Q: The target is Auto-transporter adhesin head GIN domain-containing protein: MKIRIRGNSIRYRLDKADIATLEVQGKVEEETCIGAGALHFCIRARADIQQPAIRLEGTAVHLSIPAEQLQAWTGSNLTGFDAVITNPDGSVLKLLVEKDFKCLTERDEDESQAFDNPLNGHTC

The starting nanobody, numbered sequentially, is: EVQLVESGGGLVQPGRSLTLSCAASGFTSSINMVGWYRQAPGKQRELVAAIWNGLTFWADSVKGRFTISRDNAKNSIYLQMNSLRPEDTALYYCAAGRSMRDVDYWGQGTQVTVSS

Predicted structure:
């Protein structure tokens, strides 16, 4: 999955493989290796919550979504969902989760400050 | 007991904006989702946008153009429609229920027509 962070905003983009993994395993993960450590991102379906929740544990960001809502979304033609989370200090975290069906829309611009990325999916 | 009354539909030119309103009353604790659906002639009713237990959902066809919001103090649900296209022409319904899959209540609909 693709993850974009800008200030108090996190955007997750899930391709077809990510959606399939989420449907089968109840979670999807991304890891970025940095030196001797790593950043971790996880979206997890939870049956025991009624509201979305997000938590930072060390270098891991855990986004939990109520399982019924996530299943309704993945089983639909809806593109995405958003949430607004208030942090303990009163600041607001904006979350956006989207399906990324890029085989037809690779150039779907939200612009424009971004350069074309010719990378071939090389990871650490 | 549960009542949903839409307003704000009409005839508008392409590229213009329109705000739909839904006056809601009689909600019980089992109502977890509010939303806007639309149906064009000869087509199936489709979800446009919904608010469901802290998440806001939207269809691809309206991404970046339509925004759902809710004012609990006024018991109102809104659909802000920007950059309207002829393809947005439809009967728009306010909806409420236990989930996006289990819609229990529908309004009568308000017509939106986008034509030059």
């Amino acid at each position: 999955m693709k993850i974009r962070i800008r200030g108090n905003s996190i955007r997750y983009r899930l391709d077809k493989a990510d959606i399939a993994t989420l449907e089968v395993q109840g979670k999807v993960e991304e890891e970025t290796c940095i030196g001797a450590g790593a950043l971790h991102f996880c979206i997890r379906a939870r049956a025991d919550i009624q509201q979305p929740a997000i938590r930072l544990e060390g270098t891991a960001v855990h986004l939990s979504i109520p399982a019924e809502q996530l299943q309704a979304w993945t089983g639909s033609n809806l593109t995405g969902f958003d949430a607004v989370i208030t942090n303990p200090d009163g600041s607001v975290l904006k979350l956006l989760v989207e399906k990324d069906f890029k085989c037809l829309t690779e150039r779907d611009e939200d612009e424009s400050q971004a350069f074309d990325n010719p990378l071939n999916g090389h990871t650490c | 007991e549960v009542q949903l009354v839409e307003s704000g539909g009409g005839l508008v030119q392409p590229g213009r904006s329109l705000t739909l309103s839904c006056a809601a009353s009689g909600f019980t604790s089992s109502i977890n989702m509010v939303g806007w659906y639309r149906q064009a002639p000869g087509k199936q009713r489709e979800l446009v946008a919904a608010i469901w237990n802290g998440l806001t959902f939207w269809a691809d066809s309206v991404k970046g153009r339509f925004t759902i919001s809710r004012d609990n103090a006024k018991n109102s649900i809104y659909l802000q429609m920007n950059s309207l296209r002829p393809e947005d022409t439809a009967l728009y319904y306010c909806a409420a229920g236990r989930s996006m899959r289990d819609v229990d209540y529908w309004g009568q609909g308000t017509q939106v027509t986008v034509s030059s």

A: All structures and binding changes here are computed predictions, unconfirmed by measurement.

Q: Does Gly54Leu with Phe57Gln, in CDR2, disrupt the binder's association with the target?

A: Yes, predicted association is severely disrupted. Binder Phe57 rests against target Trp73, Leu78 and Phe81, while binder Gly54 only grazes the surface. This candidate has no reliable bound model. Polar glutamine probably suits that hydrophobic patch poorly, but either mutation could be responsible.

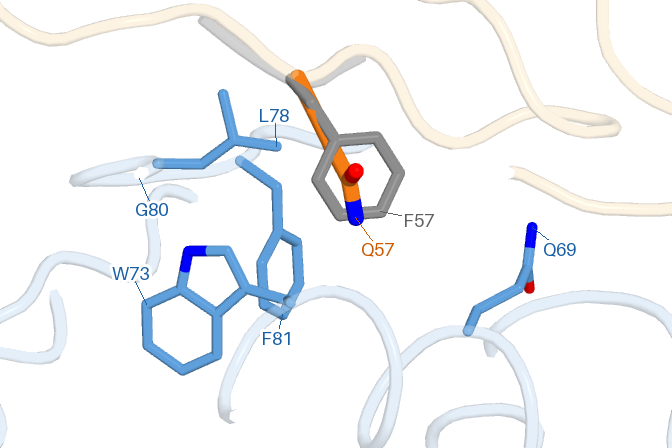
Phe57Gln near target Trp73, Leu78 and Phe81, with the old side chain gray, the new orange and the target blue. Dashes in these pictures mark polar contacts in a single prediction; a bond that most other predictions lack is treated as absent in the text.

Q: Does the Leu55Tyr and Thr56Tyr variant enhance binding?

A: No, it greatly reduces predicted binding. Binder Leu55 nestles against target Pro52, Gln69 and Phe81, and binder Thr56 hydrogen-bonds to target Asp82, backbone to backbone. The new contacts are uncertain, but the two rings may crowd this stretch of CDR2.

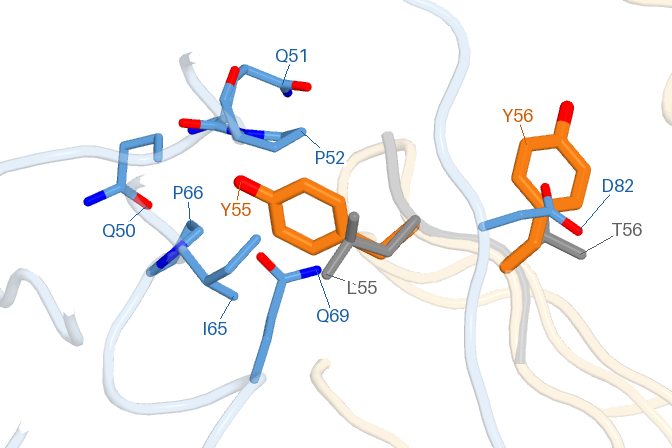
Leu55Tyr and Thr56Tyr, laid onto the earlier pose, near target Pro52, Gln69 and Asp82.

Q: What is the net effect of Trp52Asn with Ala59Tyr, both in CDR2?

A: A net loss in predicted binding. Binder Trp52 lies against target Glu68, Gln69 and Ala72 on a helix. Asparagine keeps only the packing and backbone hydrogen bond with Gln69. The new tyrosine reaches target Asn77, and binder Asp60 trades its hydrogen bond to target Thr79 for packing. Covering less of the helix may contribute to the loss.

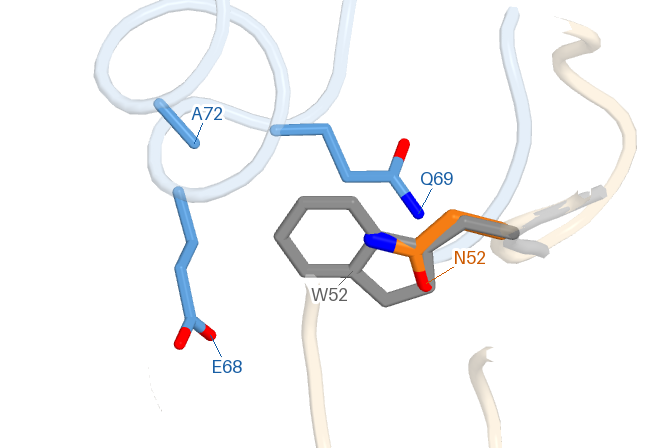
Trp52Asn beside target Glu68, Gln69 and Ala72.

Q: Does Trp52Thr with Arg101Trp push affinity up or down?

A: Far down, by prediction, with no dependable placement of the binder. Besides the ring against the helix, this candidate gives up CDR3's Arg101, which touches target Ala72 and hydrogen-bonds to the backbone of target Gln71. The two effects cannot be separated.

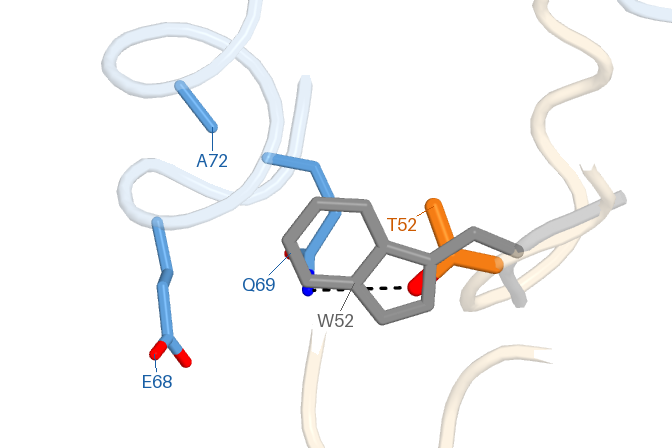
Trp52Thr beside target Glu68, Gln69 and Ala72.

Q: Is the binder improved by Trp58Ser with Ala59Phe?

A: It appears not; modelled binding worsens sharply. CDR2's Trp58 pairs its backbone with target Thr79 and Gly80 and lies over target Gly80, Leu96 and Glu98. No trustworthy complex emerges. Serine probably leaves those strands uncovered, and phenylalanine may be too bulky where alanine hardly meets the target.

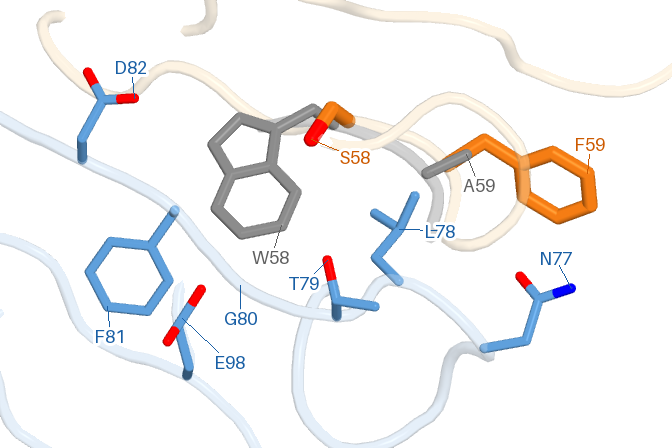
Trp58Ser and Ala59Phe near target Leu78, Thr79, Gly80 and Glu98.

Q: Does Leu55Val with Ala59Val disrupt association?

A: Yes, predicted association weakens. Binder Val55 keeps leucine's target partners, Pro52, Gln69 and Phe81, and position 59 still makes little contact, so these contacts don't explain the drop. Elsewhere, binder Asp60 loses a hydrogen bond to target Thr79, and binder Arg101 its packing against target Ala72.

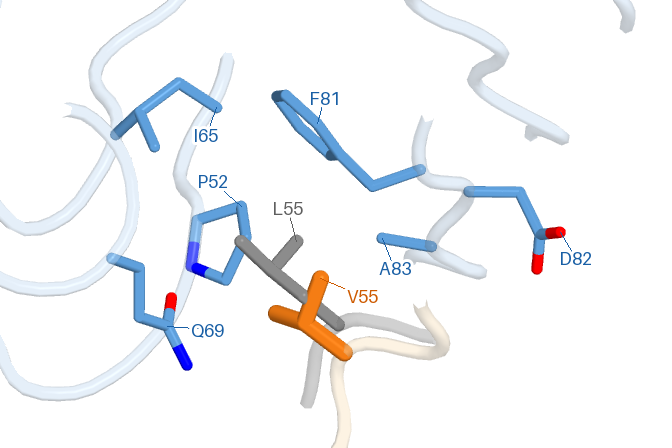
Leu55Val among target Pro52, Ile65, Gln69 and Phe81.

Q: Does the Trp52Asn and Trp58Thr variant enhance binding?

A: No, predicted binding falls steeply, so the starting sequence remains the best design so far. Small polar residues replace the rings covering the target's helix and strands. The bound arrangement is uncertain, but much buried surface is probably lost.

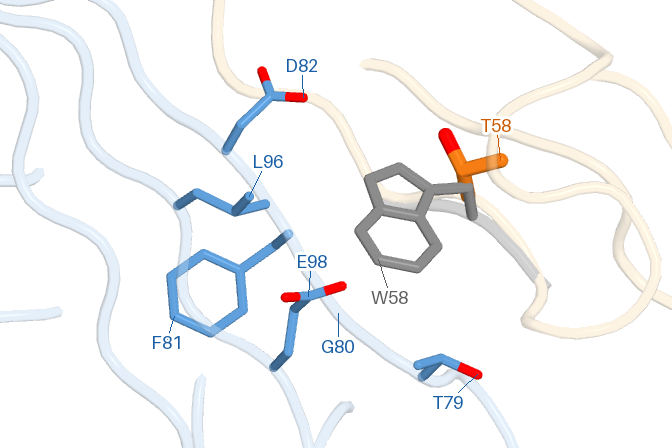
Trp58Thr, laid onto the earlier pose, near target Gly80, Leu96 and Glu98.

Q: What is the net effect of Gly54Ser with Thr56Arg?

A: A net gain in predicted binding, and both mutations carry forward. Where glycine only skimmed the surface, binder Ser54 hydrogen-bonds to target Gln51. Binder Arg56 keeps the backbone bond to target Asp82 and adds packing and a salt bridge with that acidic residue. Either mutation could help.

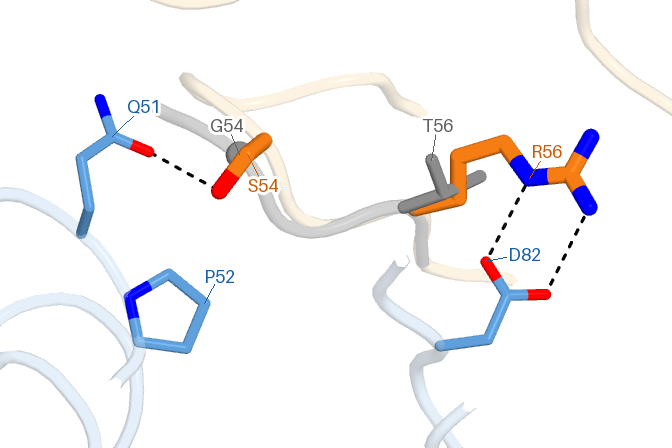
Thr56Arg and Gly54Ser with target Gln51, Pro52 and Asp82.

Q: In your opinion, does Trp52His with Trp58Ser move affinity up or down?

A: Down, by a large predicted margin. In the best design so far, Trp58 also lies against target Phe81 and Asp82. This candidate cannot be placed reliably, but serine is unlikely to cover so much, and histidine offers the target's helix a smaller ring.

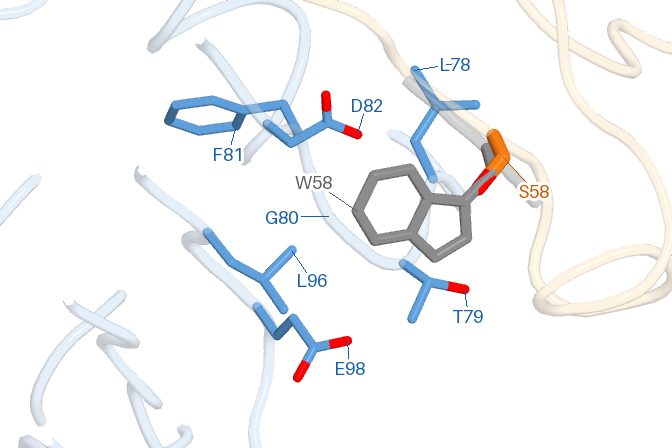
Trp58Ser near target Gly80, Phe81, Asp82, Leu96 and Glu98.

Q: Is the binder improved by Leu55Met with Asp104Ala?

A: It appears so; predicted binding strengthens, and both are kept. Flexible, hydrophobic Met55 retains target Pro52, Gln69 and Phe81, and reaches Ile65 in place of Ala83. CDR3 position 104 has no stable contact either way. However, binder Arg98 gains a salt bridge with target Glu68, and binder Asp102 no longer sits near that like charge. Packing, electrostatics or both may account for the gain.

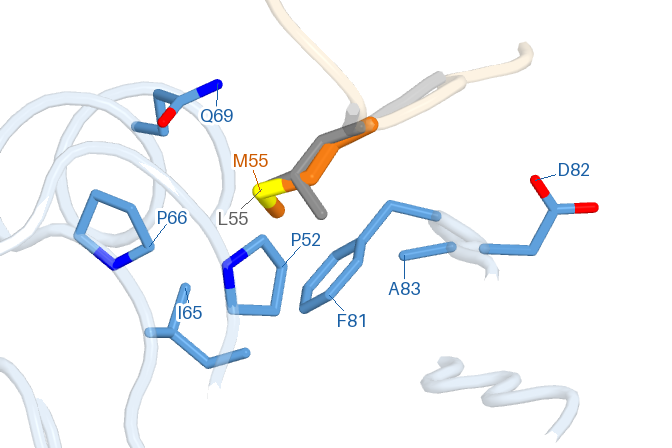
Leu55Met among target Pro52, Ile65, Gln69 and Phe81.

Q: Does Arg56Tyr disrupt association?

A: Yes, predicted association is badly disrupted. The backbone bond to target Asp82 survives, but the salt bridge and packing go. Binder Trp58 also shifts from target Phe81 and Asp82 toward Thr79 and Glu98. A neutral ring seems a poor partner for the aspartate.

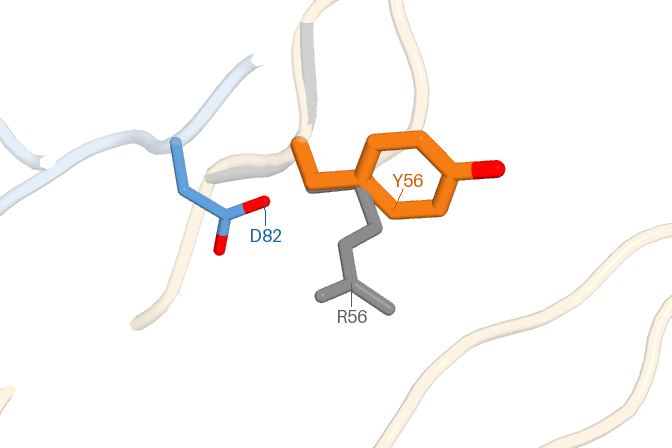
Arg56Tyr beside target Asp82.

Q: Does the Arg56Thr variant enhance binding?

A: No, it reduces predicted binding, though less than tyrosine does. The original threonine keeps only the backbone bond to target Asp82. This reversion isolates arginine's benefit, which probably comes from its charge and reach.

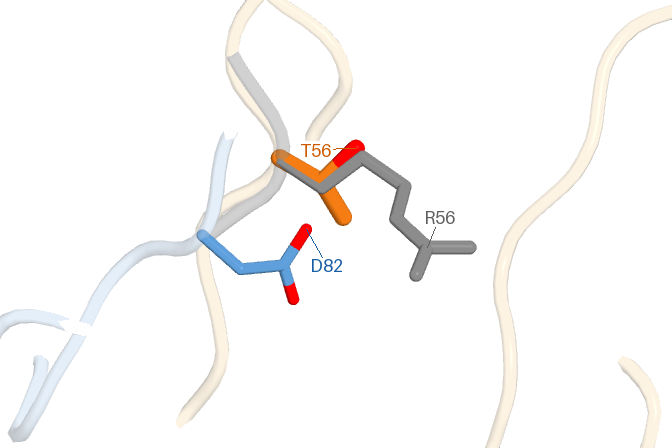
Arg56Thr beside target Asp82.

Q: What is the net effect of Met33Phe, in CDR1?

A: A net gain in predicted binding, making this the best design so far. Neither side chain touches the target consistently, and binder Asp60 loses a hydrogen bond to target Thr79, so the contacts leave the gain unexplained.

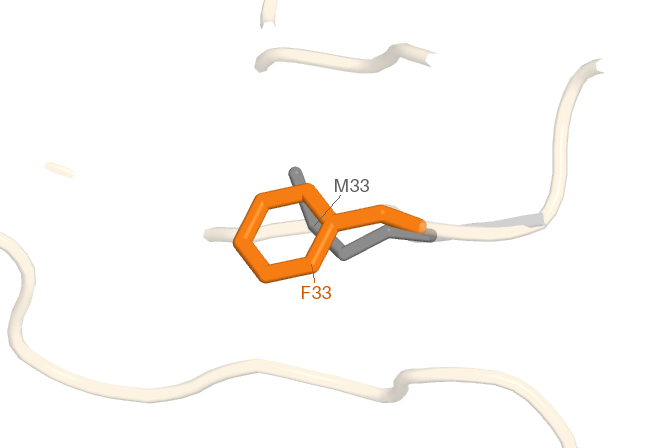
Met33Phe, with no target residue close enough to draw.

Q: Does Arg56Thr with Arg101Asp push affinity up or down?

A: Down, the prediction says. The salt bridge and packing with target Asp82 disappear again, which could be enough to explain it. Binder Arg101 by now only brushes target Gln71 and Ala72, and aspartate is similarly peripheral.

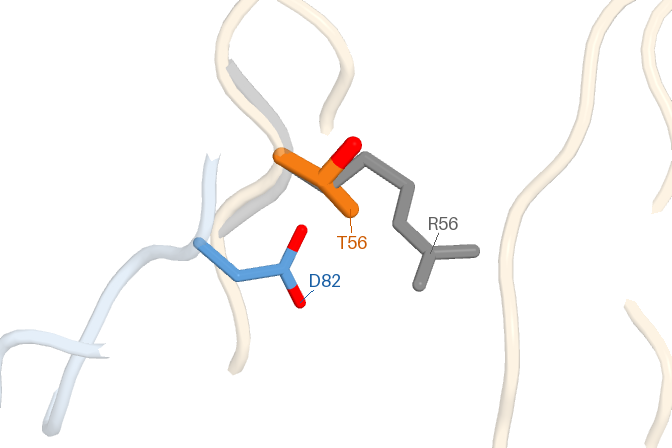
Arg56Thr next to target Asp82.

Q: Is the binder improved by Ala59Asp with Met100Asp?

A: It appears not; computed binding is far worse. CDR3's Met100 sits against target Ala72 and Leu78, whereas aspartate scarcely reaches Ala72. Binder position 59 stays at the edge of target Asn77, Leu78 and Thr79. Lost packing and charges beside a hydrophobic patch are both plausible costs.

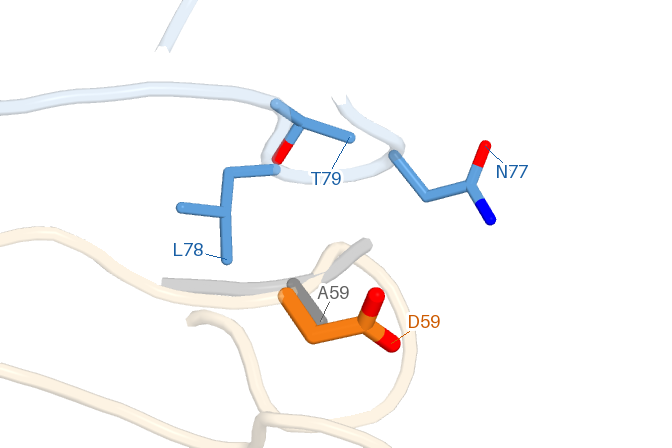
Ala59Asp near target Asn77, Leu78 and Thr79.

Q: Does Met100Val disrupt association?

A: Yes, modelled association weakens. Valine is hydrophobic but apparently too short, losing target Leu78 and only grazing Ala72. Meanwhile, target Gln69 gains a hydrogen bond from binder Asn53 and loses contact with binder Met55.

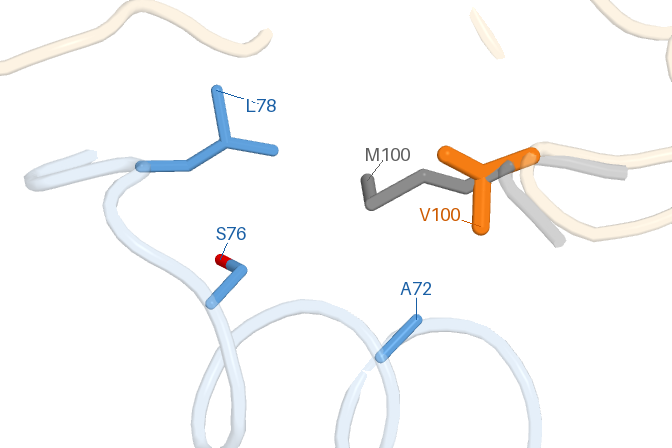
Met100Val near target Ala72, Ser76 and Leu78.

Q: Does the Arg101Thr variant enhance binding?

A: No, predicted binding is essentially unaltered, and the mutation is not kept. Threonine gives up arginine's faint contact with target Gln71 and Ala72, which suggests that it contributes little in this design.

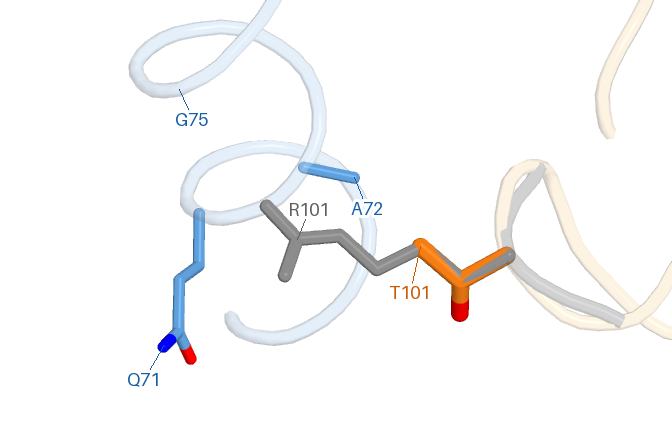
Arg101Thr near target Gln71, Ala72 and Gly75.

Q: Which design is best overall?

A: The one carrying Met33Phe, Gly54Ser, Leu55Met, Thr56Arg and Asp104Ala: EVQLVESGGGLVQPGRSLTLSCAASGFTSSINFVGWYRQAPGKQRELVAAIWNSMRFWADSVKGRFTISRDNAKNSIYLQMNSLRPEDTALYYCAAGRSMRDVAYWGQGTQVTVSS

It is predicted to bind far better than the start, with a confidently modelled interface.

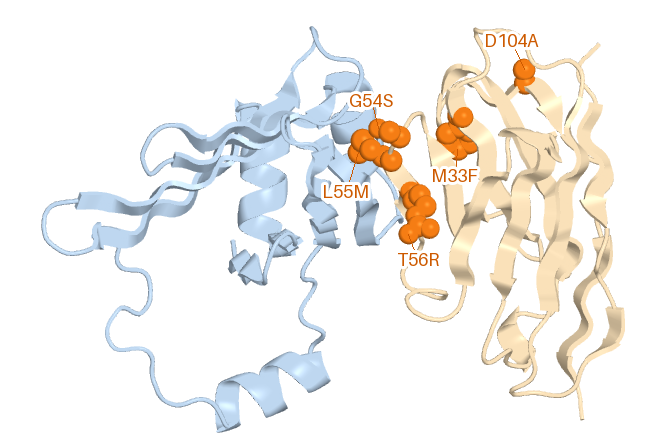
The final complex, with the target pale blue, the binder pale orange and mutated side chains as orange spheres.

Q: What does this target want from a binder?

A: The predictions favor an interface carried by CDR2. Binder Trp52 covers the target's helix, Phe57 meets target Trp73, Leu78 and Phe81, and Trp58 lies across the target's strands. They also favor arginine at binder position 56, opposite target Asp82, and a long hydrophobic side chain at 100, reaching target Ala72 and Leu78. Binder Ser54, Met55 and Ala104 are supported only as members of pairs, and Phe33 helps without an evident contact.

The predictions argue against tyrosine or threonine at binder position 56 and short side chains at 100. Every candidate that shrinks a CDR2 aromatic residue or enlarges binder Ala59 also fares worse, though always alongside another mutation.